Interviewer: The target is a DNA polymerase beta domain protein region from the TACK group.

Target sequence: MGEKTFEKSWARVVEEVVRRISAKFPQIEAVVVFGSWSRGRGGEWSDIDILIVVDEAEKYGVLERFAIATELGVRGTDIFIYSYREVESMAKKGNPLVLSALIEGIKIISSERIERLSRDIAKLYTRTRRMWKRLDSP

Starting minibinder: MKIDIAEIREDFKKLKEDDELGFDPEDAFDDVEDGKYDNLEKYAETLEKRMHYLSGPPKRIILKYLRQIAKLAKALKQ

Structure prediction before any mutation:
């Protein structure tokens, strides 16, 4: 009875996404894998969530970013493309997608300011199963 | 180009029971069916924000819709 190992196949998928995104955006600041897959839950593969941080994203509206993500994505991936300023703002407002990426995600590529933001935000939020709570909220 | 809005509407009806979306998506569907695309970006911004707070089936439904209207928006620019 052989056992299947799924972790190596996701790495190849992420590598392909990184190659495609880097060709489109040469100034990528971060690539972060997150979501249910990044925490190793279950034996079933779900869509792999990937956060791309690149300041050039501000050239594009939400629909254009989804079109770009669809064009550059690989089957089984959901790609989310934001600038550093947008990620910082969303994190400070408690956005669950960004909190999950920054606090629990696997950082394939990461700038110094993304690492600093991640550490700072991790001090402010805690997670109970499905929800993020700000620790200093009234 | 084909946009499968009928399936998306049915999926959204399943979500509406608990005000999970925080807005009525029928305006966005009506605009698409009427060929009124001026508000698509605003609806997409709203849907994206909601999707960030969701998981499971509701998140997948919103992502499915966003991908379809992004395809429509790209086709309209060509």
């Amino acid at each position: 009875m052989g056992e299947k190992t799924f972790e190596k196949s996701w790495a190849r998928v992420v590598e392909e996404v990184v190659r495609r995104i880097s060709a489109k955006f040469p100034q990528i600041e971060a690539v972060v894998v997150f979501g249910s897959w990044s925490r190793g839950r279950g034996g079933e593969w779900s869509d792999i969530d990937i956060l791309i941080v690149v300041d050039e994203a501000e050239k594009y509206g939400v629909l254009e970013r989804f079109a770009i993500a669809t064009e550059l994505g690989v089957r089984g991936t959901d790609i989310f493309i934001y600038s550093y300023r947008e990620v910082e703002s969303m994190a400070k407002k408690g956005n669950p997608l960004v909190l999950s990426a920054l606090i629990e995600g696997i950082k394939i590529i990461s700038s110094e300011r993304i690492e600093r933001l991640s550490r700072d935000i991790a001090k402010l939020y805690t997670r109970t199963r499905r929800m993020w709570k700000r620790l200093d909220s009234p | 180009m084909k946009i499968d809005i009928a399936e998306i509407r049915e999926d959204f009806k399943k979500l509406k029971e608990d005000d999970e979306l925080g807005f009525d998506p029928e305006d966005a569907f009506d605009d698409v069916e009427d060929g009124k695309y001026d508000n698509l970006e605003k609806y997409a911004e709203t849907l994206e924000k909601r999707m960030h707070y969701l998981s499971g089936p509701p998140k997948r439904i919103i992502l499915k819709y966003l991908r379809q209207i992004a395809k429509l928006a790209k086709a309209l620019k060509q």

Designer: All structures and binding effects here are computed predictions, not measurements.

Interviewer: If Ser55Lys goes into the binder, is the complex more or less stable?

Designer: About equally stable, by prediction. Ser55 sits in a loop with no lasting target contact. Lysine brings a positive charge near the target's Arg127, which could repel it, but any cost is too small to show. The starting design remains the baseline.

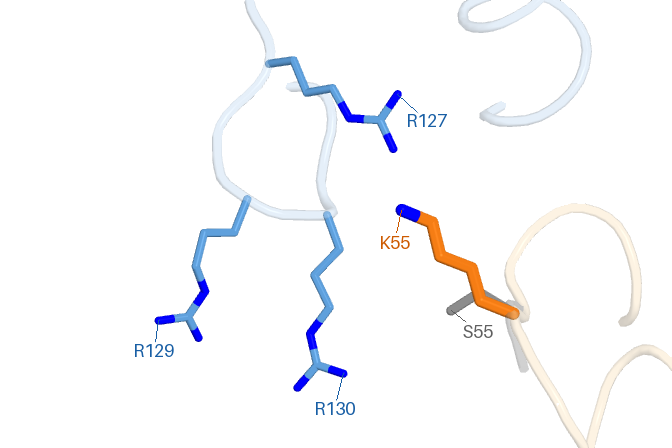
Ser55Lys near the target's Arg127, Arg129 and Arg130, with the old side chain gray, the new one orange and target residues blue. Each close-up shows one of several predicted models, with close polar atoms joined by dashes; the text follows the consensus of the predictions, so the two can differ.

Interviewer: In which direction does His52Thr push binding?

Designer: Predicted binding stays put. His52, on helix 3, lies against the target's Tyr82, Asn95 and Leu97, hydrogen bonding to the first two. Threonine gives up Tyr82, keeps the other partners and adds Met90, while binder Tyr53 picks up Asn95. The gains seem to offset the loss, and the baseline stands.

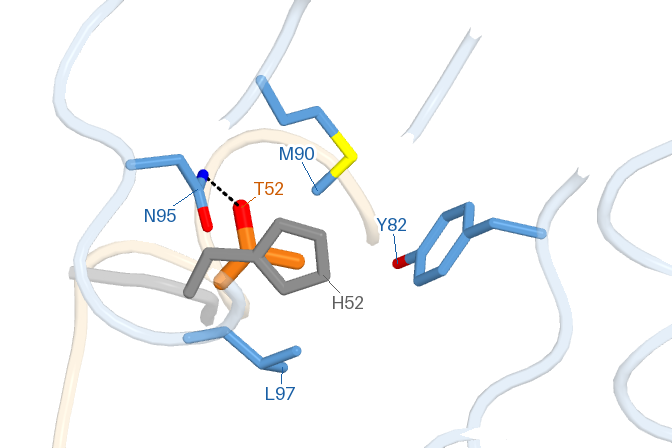
His52Thr with the target's Tyr82, Met90, Asn95 and Leu97.

Interviewer: Are Glu41Ile, Ala44Leu and Ala70Met together beneficial, detrimental or neutral?

Designer: Strongly detrimental in the prediction, which finds no reliable binding position. In the baseline, Glu41 hydrogen bonds to the backbone of the target's Val62 and Leu63, something an isoleucine side chain cannot do. Both alanines nestle against the target's Leu63, where larger residues may not fit. Any of the three could be responsible.

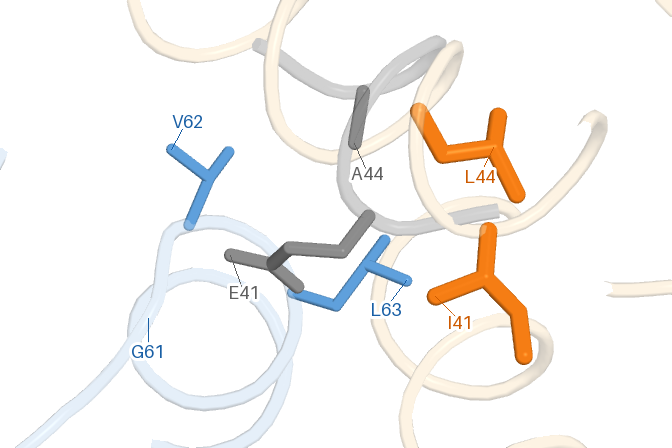
Glu41Ile and Ala44Leu laid onto the baseline pose, beside the target's Gly61, Val62 and Leu63.

Interviewer: Does Leu66Thr weaken or strengthen binding?

Designer: It greatly weakens predicted binding, leaving the docking uncertain. The binder's Leu66, on helix 4, rests against the target's Phe66. Threonine is shorter, more polar and less comfortable in a helix, so it probably covers that ring poorly and may unsettle the helix too.

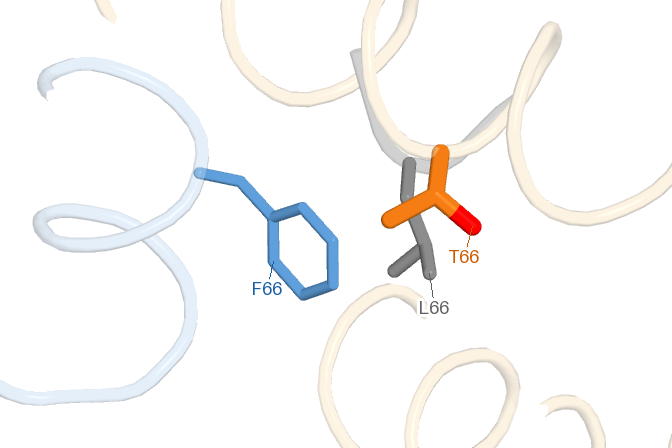
Leu66Thr beside the target's Phe66.

Interviewer: What happens to the stability of the complex with Glu41Asp, Leu66Phe and Ala70Met?

Designer: It is predicted to fall sharply, with no trustworthy pose. Aspartate keeps Glu41's charge but may not reach the target's backbone. Phenylalanine and methionine both add bulk where the binder already meets the target's Phe66. Short reach and crowding are both plausible, and this design cannot separate them.

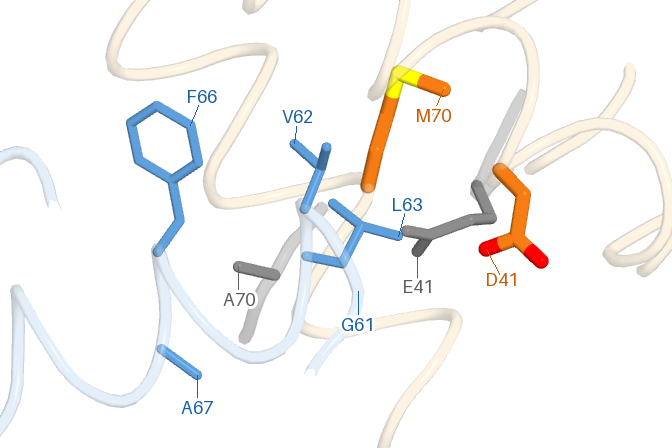
Ala70Met and Glu41Asp laid onto the baseline pose, with the target's Gly61, Val62, Leu63, Phe66 and Ala67.

Interviewer: Which way do Glu41Val, Tyr53Phe and Leu66Phe move binding?

Designer: Far downward, as modelled, and the binder has no convincing placement. Valine cannot make Glu41's side-chain hydrogen bonds, and position 66 again grows bulkier. Tyr53, which leans on the target's Pro96, loses only its hydroxyl. That looks the mildest edit, though none is isolated here.

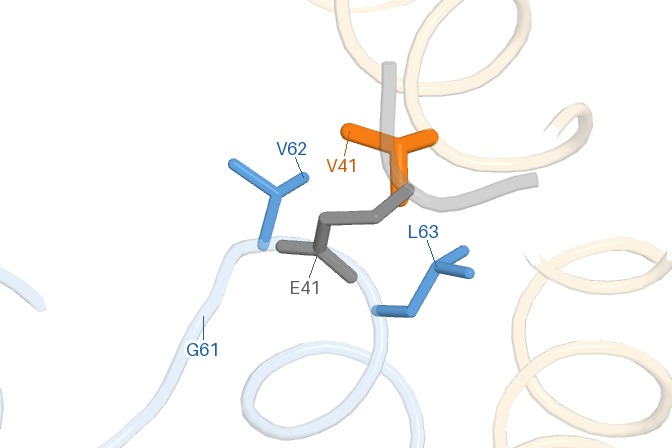
Glu41Val with the target's Gly61, Val62 and Leu63.

Interviewer: How would you label Leu63Val, Arg67Lys and Ala70Glu?

Designer: Highly detrimental by prediction, with no dependable pose. The binder's Leu63 spans the target's Phe66, Asp78 and Phe80, and valine has less reach. Lysine may not reproduce Arg67's salt bridge to the target's Asp78. Glutamate puts a charge where Ala70 meets the target's nonpolar Leu63, Phe66 and Ala67. All three could contribute.

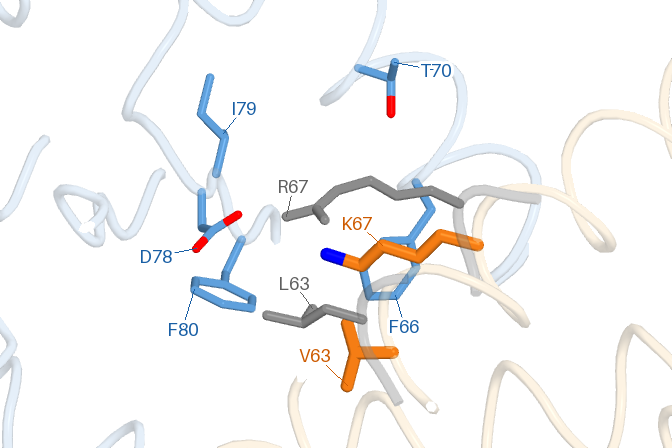
Leu63Val and Arg67Lys laid onto the baseline pose, with the target's Phe66, Thr70, Asp78, Ile79 and Phe80.

Interviewer: Is binding stronger or weaker with His52Phe?

Designer: Neither; predicted binding is steady. Phenylalanine loses histidine's hydrogen bonds but lies against the target's Tyr82, Met90, Asn95 and Leu97, and binder Met51 gains contact with Leu97. Extra nonpolar contact apparently makes up for the polar bonds. The baseline is unchanged.

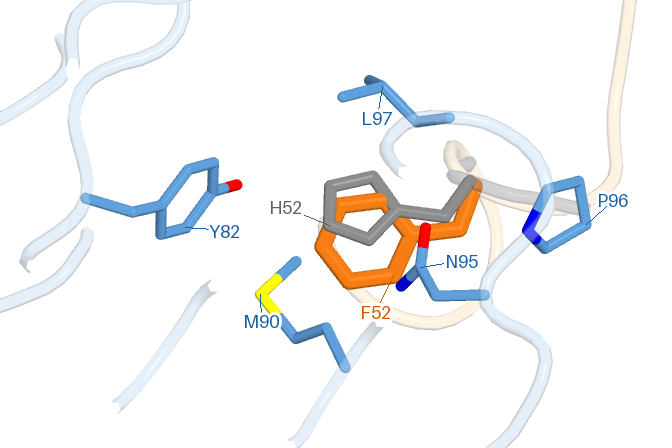
His52Phe among the target's Tyr82, Met90, Asn95, Pro96 and Leu97.

Interviewer: Would Glu48Tyr make the complex more or less stable?

Designer: Much less stable in the model, which cannot place the binder with confidence. Glu48, on helix 3, fits among the target's Val62, Phe66 and Tyr82 and hydrogen bonds to Tyr82. A large, rigid ring probably cannot occupy that space and preserve the bond.

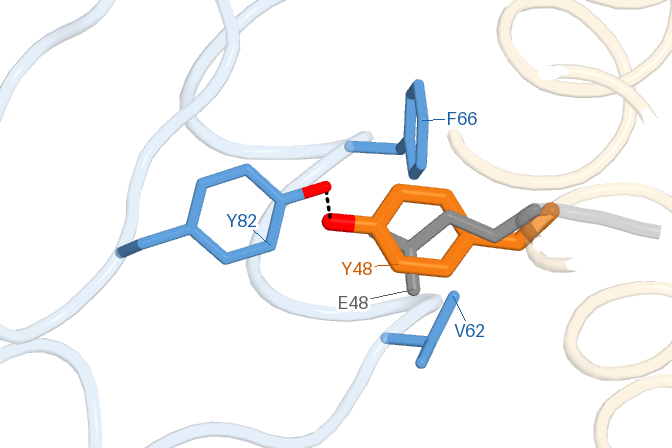
Glu48Tyr with the target's Val62, Phe66 and Tyr82.

Interviewer: Where does Ile69Leu take binding?

Designer: Upward, by prediction, so this becomes the baseline. The contacts don't explain it: Ile69, on helix 4, packs against the target's Leu63, whereas leucine only grazes it. Leucine generally suits helices better, so the benefit may lie within the binder.

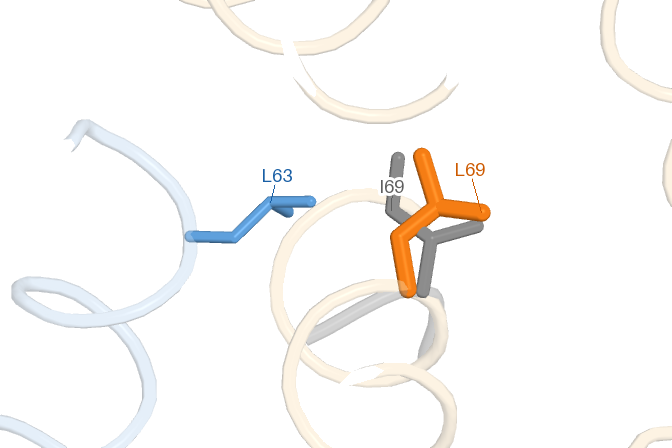
Ile69Leu beside the target's Leu63.

Interviewer: Do Glu48Asp, His52Thr and Lys59Arg count as beneficial, detrimental or neutral?

Designer: Beneficial in the prediction, and all three join Leu69 in the baseline. Asp48 lets go of the target's Phe66 but keeps Val62 and the hydrogen bond to Tyr82. Thr52 again trades the target's Tyr82 for Met90 and retains the Asn95 bond, now adding a backbone-to-backbone hydrogen bond with Leu97. Binder Tyr53 also gains Asn95, and Arg59 preserves lysine's salt bridge to the target's Asp49. The two shorter side chains may let helix 3 settle more snugly, but His52Thr alone is neutral in the starting design, and the credit belongs to the set.

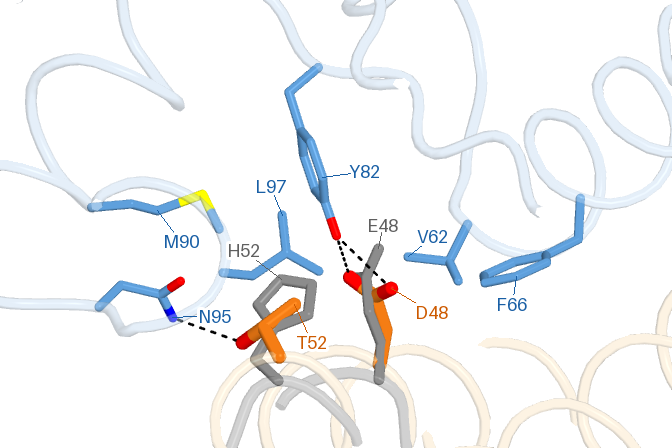
His52Thr and Glu48Asp with the target's Val62, Phe66, Tyr82, Met90, Asn95 and Leu97.

Interviewer: Does Leu69Ser strengthen binding or weaken it?

Designer: It weakens predicted binding severely, and no clear pose emerges. Leu69 hardly meets the target's Leu63, so lost contact seems too small a cause. With isoleucine workable and leucine better, I infer that a sizeable hydrophobic residue here supports the binder's own packing.

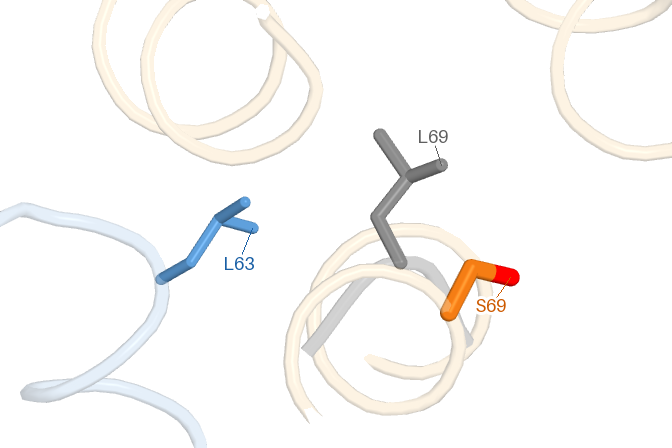
Leu69Ser laid onto the baseline pose, near the target's Leu63.

Interviewer: With Glu45Gln, Tyr53His and Arg67Lys, does the complex gain or lose stability?

Designer: It is predicted to lose stability. Gln45 still meets the target's Val62, and His53 keeps Pro96 but drops Asn95. Lys67 loses the salt bridge to the target's Asp78 and merely brushes Thr70. Further along helix 4, Ala73 leaves the target's Leu63 and Lys77 loses its bridge to Glu64. That helix seems to loosen, though no single edit can be blamed.

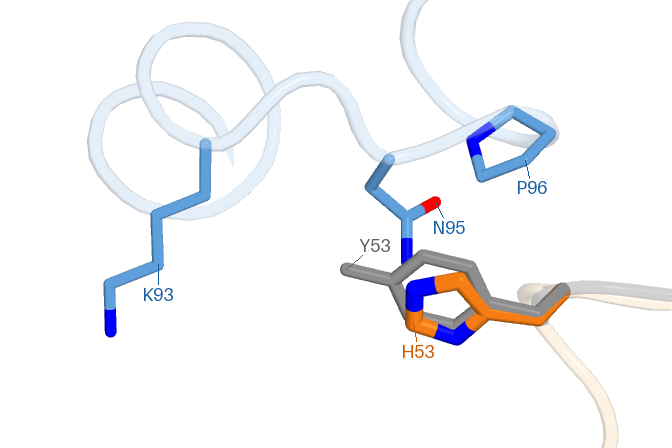
Tyr53His with the target's Lys93, Asn95 and Pro96.

Interviewer: In which direction does Glu45Asp shift binding?

Designer: Downward, as computed. Glu45 lies against the target's Val62, and aspartate, one carbon shorter, scarcely reaches it. Binder Glu41 gains contact with the target's Leu63, and binder Leu63 with the target's Asp78, without making up the difference. With the charge unchanged, length probably matters, or perhaps aspartate's poorer fit in helices.

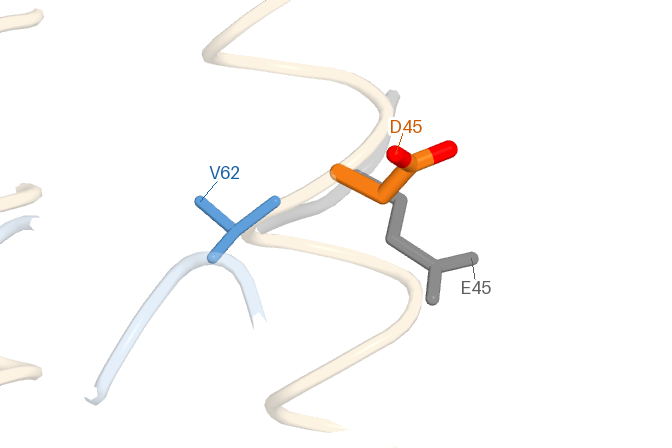
Glu45Asp beside the target's Val62.

Interviewer: What label fits Ser55Lys, Pro57Lys and Ile61Leu?

Designer: Detrimental, according to the prediction. Lys55 again approaches the target's positive Arg127, but that edit alone is neutral in the starting design. Positions 57 and 61, on helix 4, have no consistent target contact before or after. The contacts leave the loss unexplained; the binder's own shape may be affected.

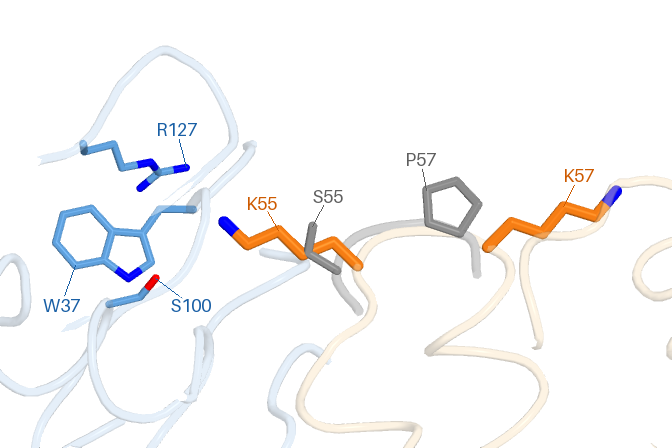
Ser55Lys and Pro57Lys with the target's Trp37, Ser100 and Arg127.

Interviewer: Do Asp48Leu, Thr52Val and Ala70Tyr weaken or strengthen binding?

Designer: They weaken predicted binding greatly, and the binder shifts. Leu48 loses the target's Val62 and the Tyr82 hydrogen bond, meeting Phe80 instead. Val52 still touches the target's Leu97 but loses Met90 and both hydrogen bonds. Tyr70 swaps the target's Phe66 for Glu64. Binder Ala44, Tyr53 and Leu63 also lose contacts, while Lys49 and Arg67 find new ones. Lost polar anchors and added bulk may together displace the binder.

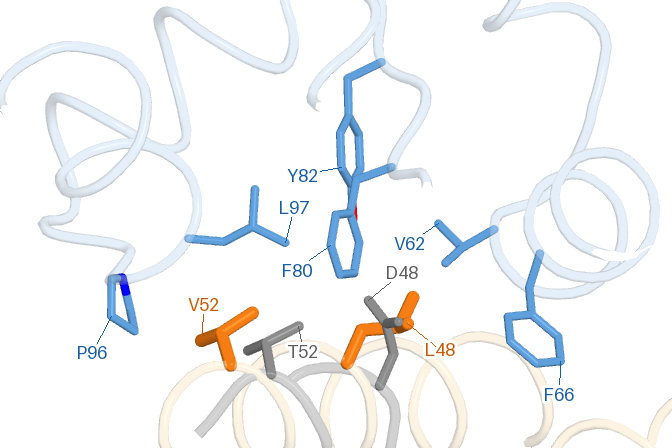
Thr52Val and Asp48Leu, with the old binder laid onto the new pose, beside the target's Val62, Phe66, Phe80, Tyr82, Pro96 and Leu97.

Interviewer: Which design comes out best overall?

Designer: The baseline carrying Glu48Asp, His52Thr, Lys59Arg and Ile69Leu. It is predicted to bind better than the start, with a confidently modelled interface.

Final sequence: MKIDIAEIREDFKKLKEDDELGFDPEDAFDDVEDGKYDNLEKYAETLDKRMTYLSGPPRRIILKYLRQLAKLAKALKQ

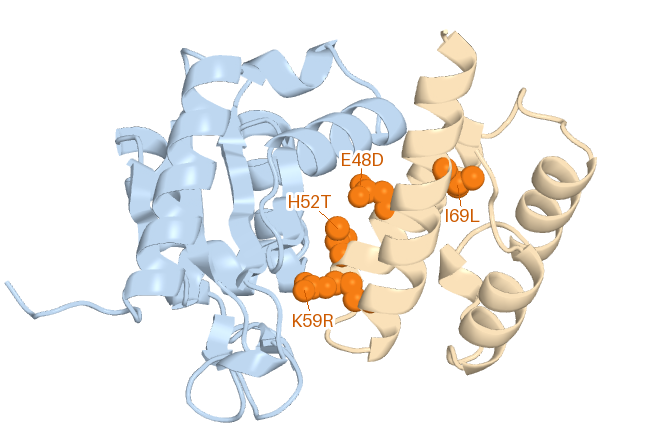
The whole final complex, with the target pale blue, the binder pale orange and the side chains that differ from the start as orange spheres.

Interviewer: What does this target want from a binder?

Designer: The predictions favor close nonpolar packing over the target's Val62, Leu63, Phe66 and Phe80. The binder supplies it with alanines at 44, 70 and 73, Met51, and leucines at 63 and 66. Leucine is also preferred at 69, probably for internal support.

Polar anchors surround that patch. Binder Glu41 bonds to the target's backbone, and an acid at 48 bonds to Tyr82. Position 52 accepts histidine, threonine or phenylalanine, next to Tyr53 on the target's Pro96. Binder Arg59, Arg60, Arg67 and Lys77 pair with the target's Asp49, Asp47, Asp78 and Glu64, respectively.

The predictions argue against tyrosine at binder position 48, aspartate at 45, threonine at 66 and serine at 69. Replacing Glu41 or Arg67, or enlarging Ala44, Leu66 or Ala70, also looks risky, although that evidence comes only from combined edits.